The target is an acyl carrier protein from Verrucomicrobiota, or possibly one domain of it. The site considered here consists mostly of loops, with a few helical residues, and mixes charged and hydrophobic side chains.

Target sequence: MTNLLVTYDELRSLLVECCMLRIPIESIGEETPFFGPDGIGLDSIDALQLTAELERRYGVTIREPEEARKALENLSTLRAWLLAQQSLEGK

The binder is a nanobody, numbered sequentially along its chain rather than by an antibody scheme.

Starting design: QVQLQESGGGLVQAGGSLRLSCAASGRTSSIRISGWFRQAPGKEREFVAAVYGRGRYTYNADSVKGRFTISRDNAKNTVSLQMNSLKPEDTAVYYCAALTGAPVRPGGEDYWGQGTQVTVSS

Modelled complex:
Amino acid sequence: MTNLLVTYDELRSLLVECCMLRIPIESIGEETPFFGPDGIGLDSIDALQLTAELERRYGVTIREPEEARKALENLSTLRAWLLAQQSLEGK
Amino acid sequence: QVQLQESGGGLVQAGGSLRLSCAASGRTSSIRISGWFRQAPGKEREFVAAVYGRGRYTYNADSVKGRFTISRDNAKNTVSLQMNSLKPEDTAVYYCAALTGAPVRPGGEDYWGQGTQVTVSS
Repeated sequence: MTNLLVTYDELRSLLVECCMLRIPIESIGEETPFFGPDGIGLDSIDALQLTAELERRYGVTIREPEEARKALENLSTLRAWLLAQQSLEGK
Repeated sequence: QVQLQESGGGLVQAGGSLRLSCAASGRTSSIRISGWFRQAPGKEREFVAAVYGRGRYTYNADSVKGRFTISRDNAKNTVSLQMNSLKPEDTAVYYCAALTGAPVRPGGEDYWGQGTQVTVSS
């Protein structure tokens, strides 16, 4: 049983590519909110693209809007959520 | 429309400190991200630090972590960069930048100041 290592830089790249961000990947802190006036400022279309990309890259599915809201707050919450999903994939 | 004006640049000896300021005017409530970039002669522009929204969250490039602190004064619409323990390699033109609207997709608006020279002598 091997845990998949998901790095913050990997997730930064995913976010920039998926959402075509115009900011350098280095400018995205681990606790910087993805949404809202205090964060990067992603919108609902970005959230859809991000969930689709997560499914493609990691085989995970966000099943409900509240799960998406919690997982997609920032890089730290997204990374923790992904790692938890991989632990549950023991089939 | 957003206008940005930098100040505080100059000549300083290695180990010294400078504080850069960037005053924003116009439709400043539309700013989502403010930051500092720098460009040394013959090099590509590089990210230095960012502050998001009203200033609760900040982030610094690794090259300046622990030495530079970005902050925002919402009452004055001013973003500052406190630069401590300066090194000759910090010599560059420093640019204030602001991003309005959603940062995704082509068509977002970037605003830049004219730049302020920082020179760190050995």

Every structure and binding outcome below is computed, and none is measured. The starting design has no reliable pose on the target. Each step modifies the best design so far and is compared with it.

Step 1 is Gly53Ser in the binder's CDR2, where the glycine has no contacts we can assign. The substitution is predicted to worsen binding and is dropped. The variant also lacks a reliable pose, so contacts cannot explain the difference.

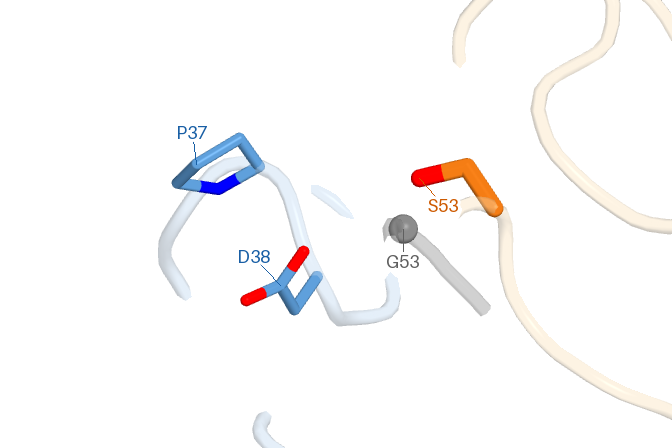
Gly53Ser near target Pro37 and Asp38, with the old side chain gray, the new one orange and target residues blue. Throughout, dashed lines are the polar contacts of just the one model drawn; the discussion ignores those that don't recur across predictions.

Step 2 pairs Tyr52Arg in CDR2 with Val104Ile in CDR3, again at positions without known contacts. The predicted verdict is weaker binding, and the pair is discarded. The pose remains uncertain, and we cannot tell which substitution is responsible.

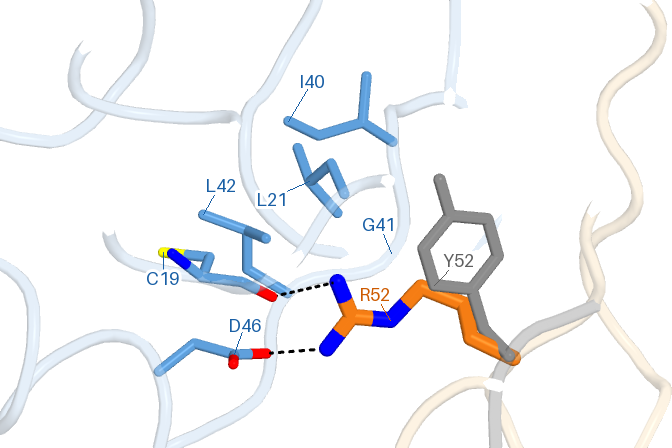
Tyr52Arg near target Leu21, Ile40 and Asp46, with the old binder laid onto the new pose.

Step 3 is Pro106Glu, replacing a CDR3 proline whose contacts are likewise undefined. In the prediction this helps binding greatly, and the variant becomes the best design so far. A credible pose now appears, yet the glutamate only grazes target Ile40 and Gly41. So little contact hardly explains the gain. Proline restricts the backbone, and removing it may let the loop present its other residues better.

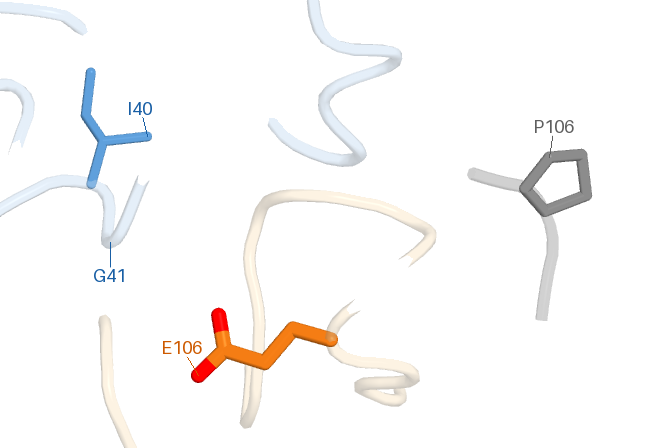
Pro106Glu beside target Ile40 and Gly41, with the old binder laid onto the new pose.

For step 4, consider Tyr57Leu in CDR2 with Arg105Ala in CDR3. The tyrosine rests on target Pro33 and Asp38, while the arginine forms salt bridges with target Asp43 and Asp46 and lies against Ile45. Computed binding becomes much worse, so neither is kept. The pose is no longer reliable. Losing either the ring or the charge could be the cause, and this step cannot separate them.

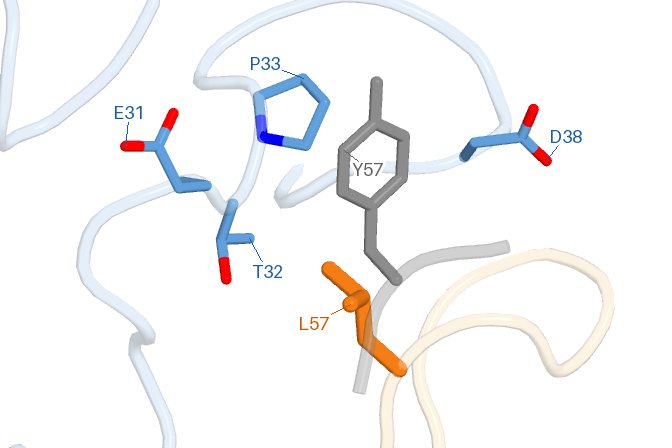
Tyr57Leu with target Glu31, Thr32, Pro33 and Asp38.

Step 5 combines Tyr59Gln in CDR2 with Val104Leu in CDR3. Tyr59 hydrogen-bonds to target Arg12 and covers Glu26 through Gly29. Val104 sits against target Met20 and Arg22, with a backbone-to-backbone hydrogen bond to Met20. The modelled verdict is improved binding, and both are carried forward.

Gln59 still covers target Ser27 through Gly29, whereas Leu104 only brushes Leu21, Arg22 and Ile23. Binder Tyr52 gains a hydrogen bond to target Ser27, while binder Leu99 and Ala102 lose their contacts around target Arg22 and Ile23. The interface may have settled into a better fit, but neither substitution can be credited alone.

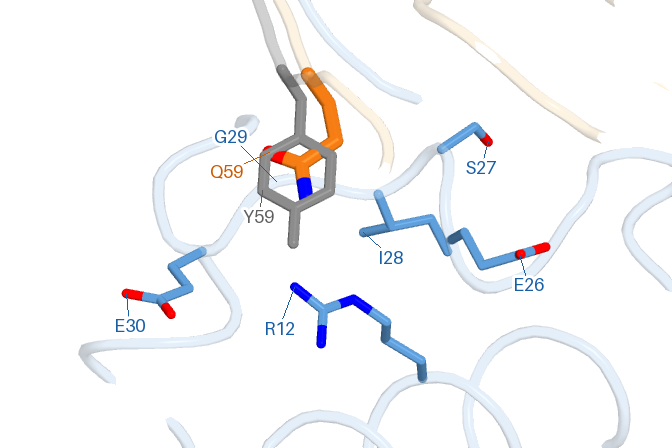
Tyr59Gln with target Arg12 and Glu26 through Glu30.

Step 6 is Arg105Leu. The arginine now lies against target Met20 and still pairs with Asp43 and Asp46. The change is predicted to hurt binding badly and is rejected. No dependable pose remains. Leucine offers hydrophobic bulk but no charge, so the likely lesson, consistent with the earlier alanine, is that this acidic patch needs a long, positive side chain.

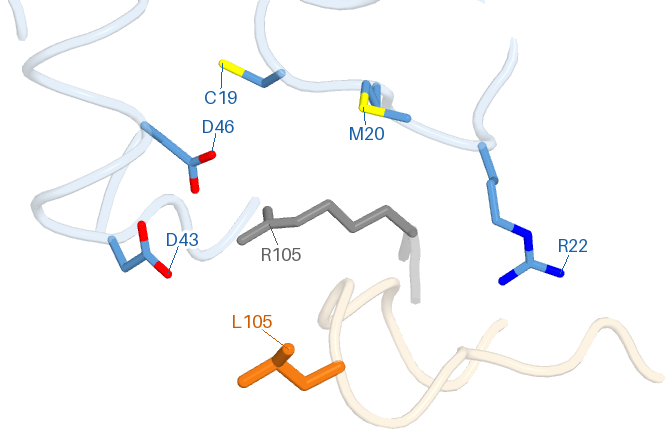
Arg105Leu near target Met20, Asp43 and Asp46, with the variant laid onto the earlier design's pose.

For step 7, consider Glu109Phe in CDR3, where the glutamate makes only glancing contact with target Arg22. Predicted binding improves, and the phenylalanine joins the best design so far. Its ring settles on target Pro24, and aromatic rings generally pack well against proline, which plausibly explains the gain.

Other contacts shift too. Binder Arg32 moves its hydrogen bond from the backbone of target Gly36 to that of Ile40, and binder Leu104 also comes to rest on Ile40. Binder Ile33 leaves target Ile23, and binder Tyr52 loses the hydrogen bond it gained in step 5.

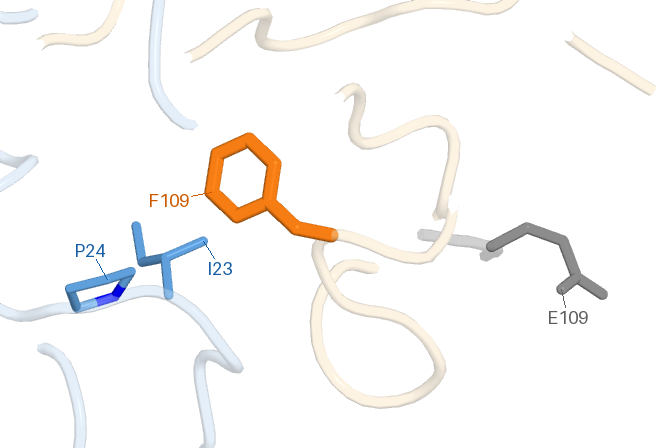
Glu109Phe beside target Ile23 and Pro24, with the old binder laid onto the new pose.

Step 8 is Ala50Val in CDR2, where the alanine just reaches target Ser27. The computed verdict is little change, so alanine stays. Valine fits against Ser27, but binder Tyr52 loses its packing there and Phe109 slips off target Pro24. Binder Asp62 gains a backbone hydrogen bond to target Glu26, at the cost of bringing like charges together. These gains and losses probably cancel.

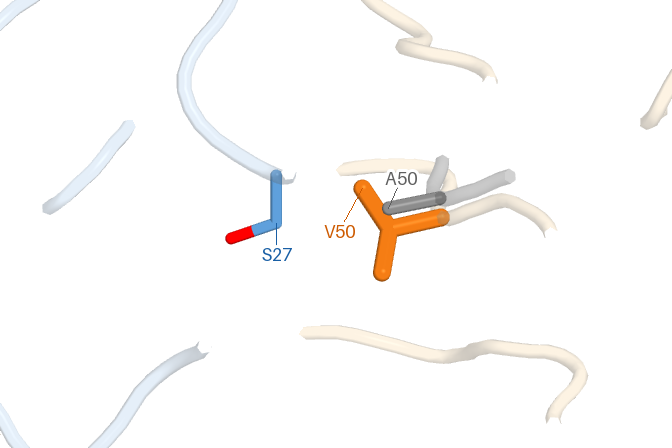
Ala50Val beside target Ser27.

Step 9 is Gly107Thr in CDR3, at a glycine that skims target Arg22. It looks neutral for predicted binding and is not adopted. Threonine makes the same marginal contact, suggesting that this position contributes little directly. Binder Arg105 trades its salt bridge with target Asp43 for a hydrogen bond to the backbone of Cys19.

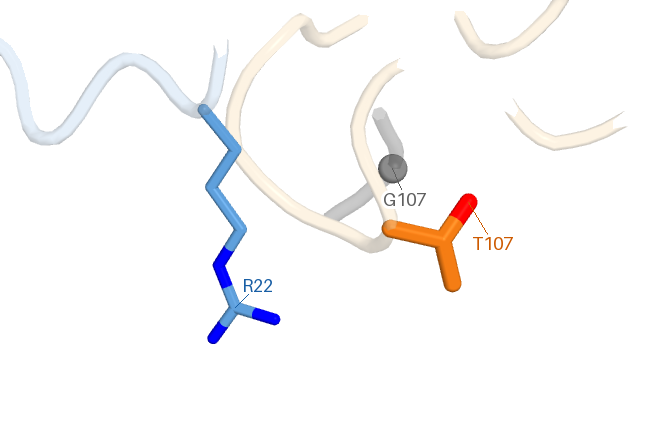
Gly107Thr beside target Arg22.

For step 10, consider Tyr52Ile. This binder tyrosine hydrogen-bonds to the backbone of target Ser27 and nestles against Ser27, Thr32, Gly39 and Ile40. Modelled binding falls sharply, and tyrosine is retained. The variant has no trustworthy pose. A short, branched side chain probably cannot span this surface, and isoleucine has no hydroxyl to offer the backbone.

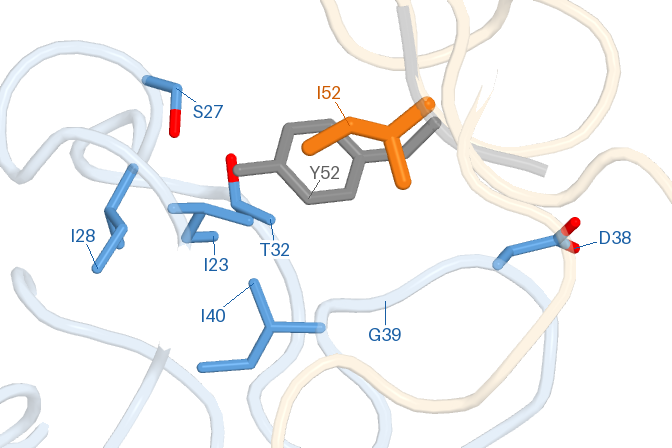
Tyr52Ile with target Ser27, Thr32, Gly39 and Ile40.

Step 11 joins Tyr57Trp with Glu106Asp. Tyr57 lies on target Glu31, Pro33 and Asp38, and Glu106 now just brushes target Arg22. The predicted verdict is poorer binding, and both are dropped. Tryptophan covers the same target residues, while aspartate makes no steady contact. Binder Arg32 loses its bond to target Ile40, and binder Leu104 leaves target Leu21. Either the bulkier ring or the shorter acid might be shifting the binder.

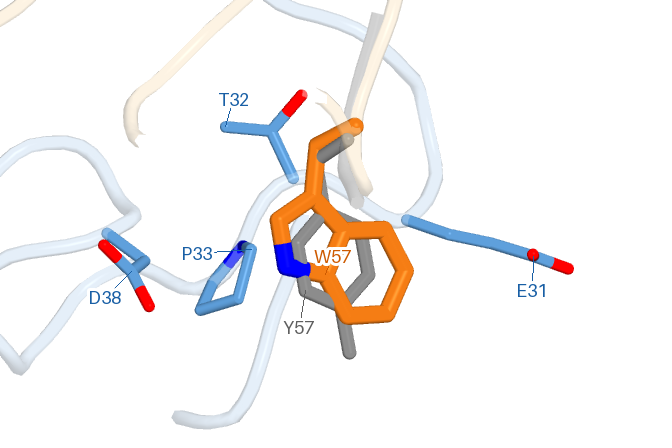
Tyr57Trp with target Glu31, Thr32, Pro33 and Asp38.

Step 12 is Tyr52Leu, again replacing the ring that reaches from target Ser27 to Ile40. The prediction is a large loss of binding, and the variant is set aside. As with isoleucine, the pose becomes unreliable. Differently branched side chains fare alike, which suggests that hydrophobicity cannot replace tyrosine's shape and hydrogen bonding.

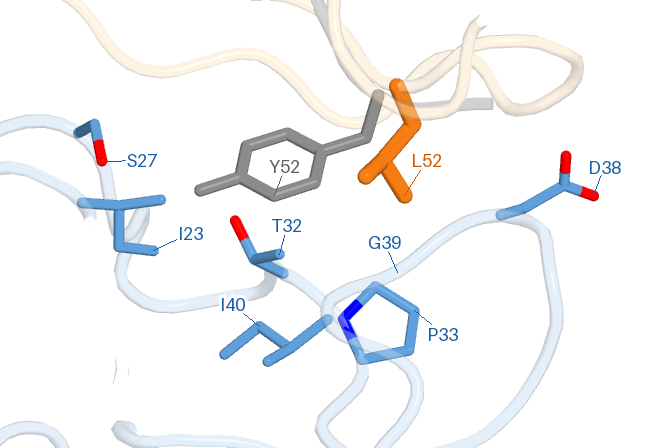
Tyr52Leu near target Ser27, Thr32, Gly39 and Ile40, with the variant laid onto the earlier design's pose.

For step 13, consider Tyr52Ser with Gly107Asp, changing that same tyrosine and the glycine at the edge of target Arg22. Computed binding is far weaker, so neither is kept. Ser52 hydrogen-bonds to target Asp38 but loses the ring's packing, and Asp107 hardly meets Arg22. Binder Gly53 and Arg54 gain contacts with Asp38, while Arg32 switches back from target Ile40 to Gly36. The other results at position 52 point to the missing ring, although the aspartate may contribute.

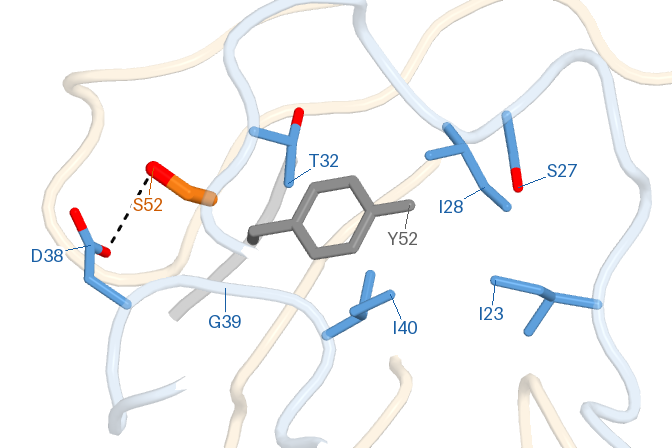
Tyr52Ser with target Ser27, Thr32, Asp38 and Ile40.

Step 14 pairs Tyr57Leu with Gly107Thr. The tyrosine covers target Glu31, Pro33 and Asp38, and the glycine lies at the fringe of Arg22. The modelled verdict is much worse binding, and the pair is rejected. Leucine reaches only Pro33, and threonine stays marginal. Binder Arg32 and Arg54 lose their hydrogen bonds to target Ile40 and Asp38, respectively, and Tyr52 no longer rests on target Ser27. Because Gly107Thr was neutral alone, leucine is the likely cause.

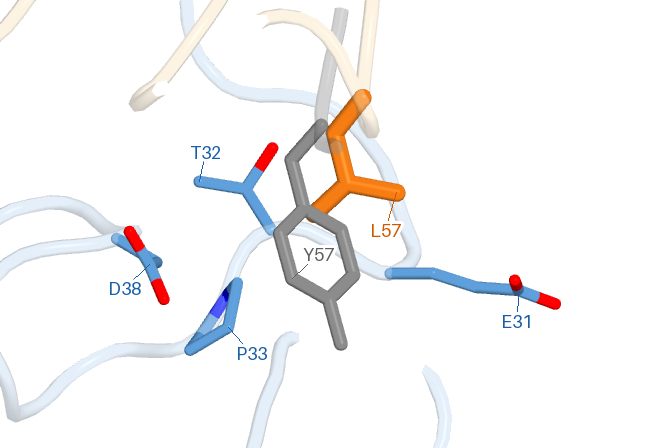
Tyr57Leu with target Glu31, Thr32, Pro33 and Asp38.

Step 15 is Glu106Met, at the glutamate that brushes target Arg22. Predicted binding seems unaffected, and glutamate stays. Methionine touches Arg22 just as lightly, and binder Arg105 adds contact with target Ile45. The negative charge appears dispensable, which fits the idea that step 3 helped by removing proline.

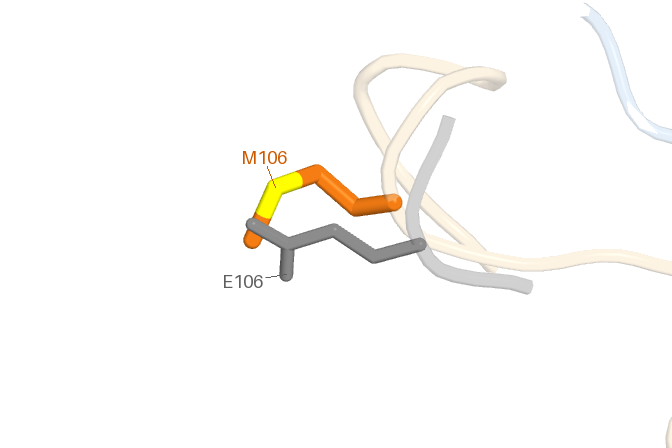
Glu106Met, with no target residue close enough to be drawn.

For step 16, consider Arg54Tyr in CDR2. The arginine holds target Asp38 through a salt bridge and a backbone hydrogen bond. Computed binding is about the same, so arginine remains. Tyrosine preserves the backbone bond and loses the salt bridge, suggesting that this charge pair matters little.

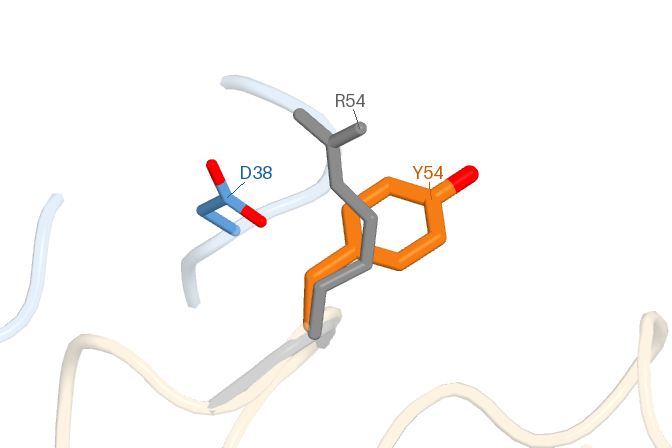
Arg54Tyr beside target Asp38.

Step 17 is Tyr57Glu, replacing the ring that lies across target Glu31, Pro33 and Asp38. The predicted verdict is a steep decline in binding, and the change is discarded. Glutamate touches only target Thr32 and Pro33. Binder Arg32 and Leu104 both let go of target Ile40, though binder Pro103 moves onto it. As with leucine, the flat ring is probably missed, and here a negative charge near the target's acids may add repulsion.

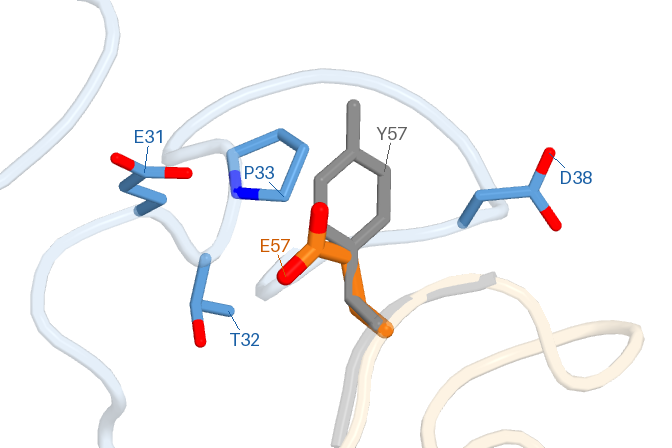
Tyr57Glu with target Glu31, Thr32, Pro33 and Asp38.

Step 18 is Arg32Ala in CDR1, where the arginine hydrogen-bonds to the backbone of target Ile40. It is predicted to hurt binding severely and is not kept. Alanine makes no lasting contact, and binder Phe109 leaves target Pro24, while binder Ile33 regains target Ile23. The arginine probably helps hold the binder in position, since its bond also disappears in several other weakened variants.

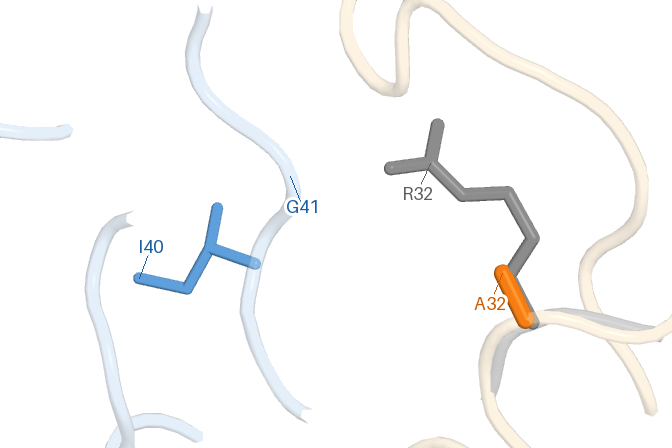
Arg32Ala near target Ile40 and Gly41.

The best design overall is the one from step 7, carrying Tyr59Gln, Val104Leu, Pro106Glu and Glu109Phe. It has a confidently modelled interface and is predicted to bind far better than the start.

Final design: QVQLQESGGGLVQAGGSLRLSCAASGRTSSIRISGWFRQAPGKEREFVAAVYGRGRYTQNADSVKGRFTISRDNAKNTVSLQMNSLKPEDTAVYYCAALTGAPLREGGFDYWGQGTQVTVSS

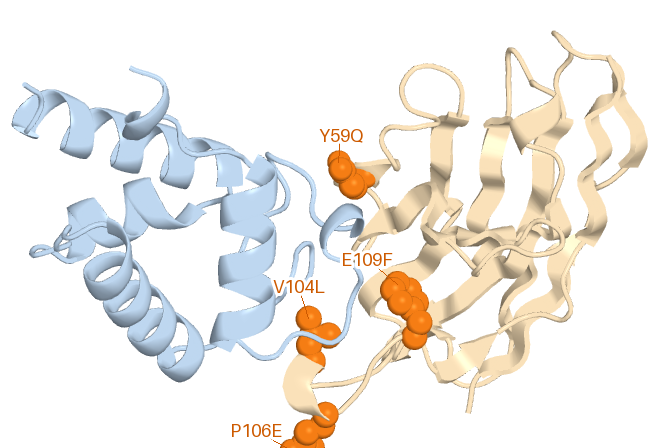
The whole final complex, with the target pale blue, the binder pale orange and side chains that differ from the start as orange spheres.

For this target, the predictions favor tyrosine at binder position 52, spanning target Ser27, Thr32, Gly39 and Ile40, and another at 57, over target Glu31, Pro33 and Asp38. They favor arginine at 105 for target Asp43 and Asp46, arginine at 32 for the backbone of target Ile40, and an aromatic ring at 109 on target Pro24. Framework Phe37 and Phe47 also meet that proline, though neither was varied. Gln59, along target Glu26 through Gly29, and Leu104, against target Leu21 and Ile40, are supported only as a pair.

Binder positions 50, 54 and 107 tolerate the single substitutions tried, and 106 accepts glutamate or methionine. The predictions argue against proline at 106, short or uncharged replacements for the arginines at 32 and 105, and nonaromatic residues at 52 or 57.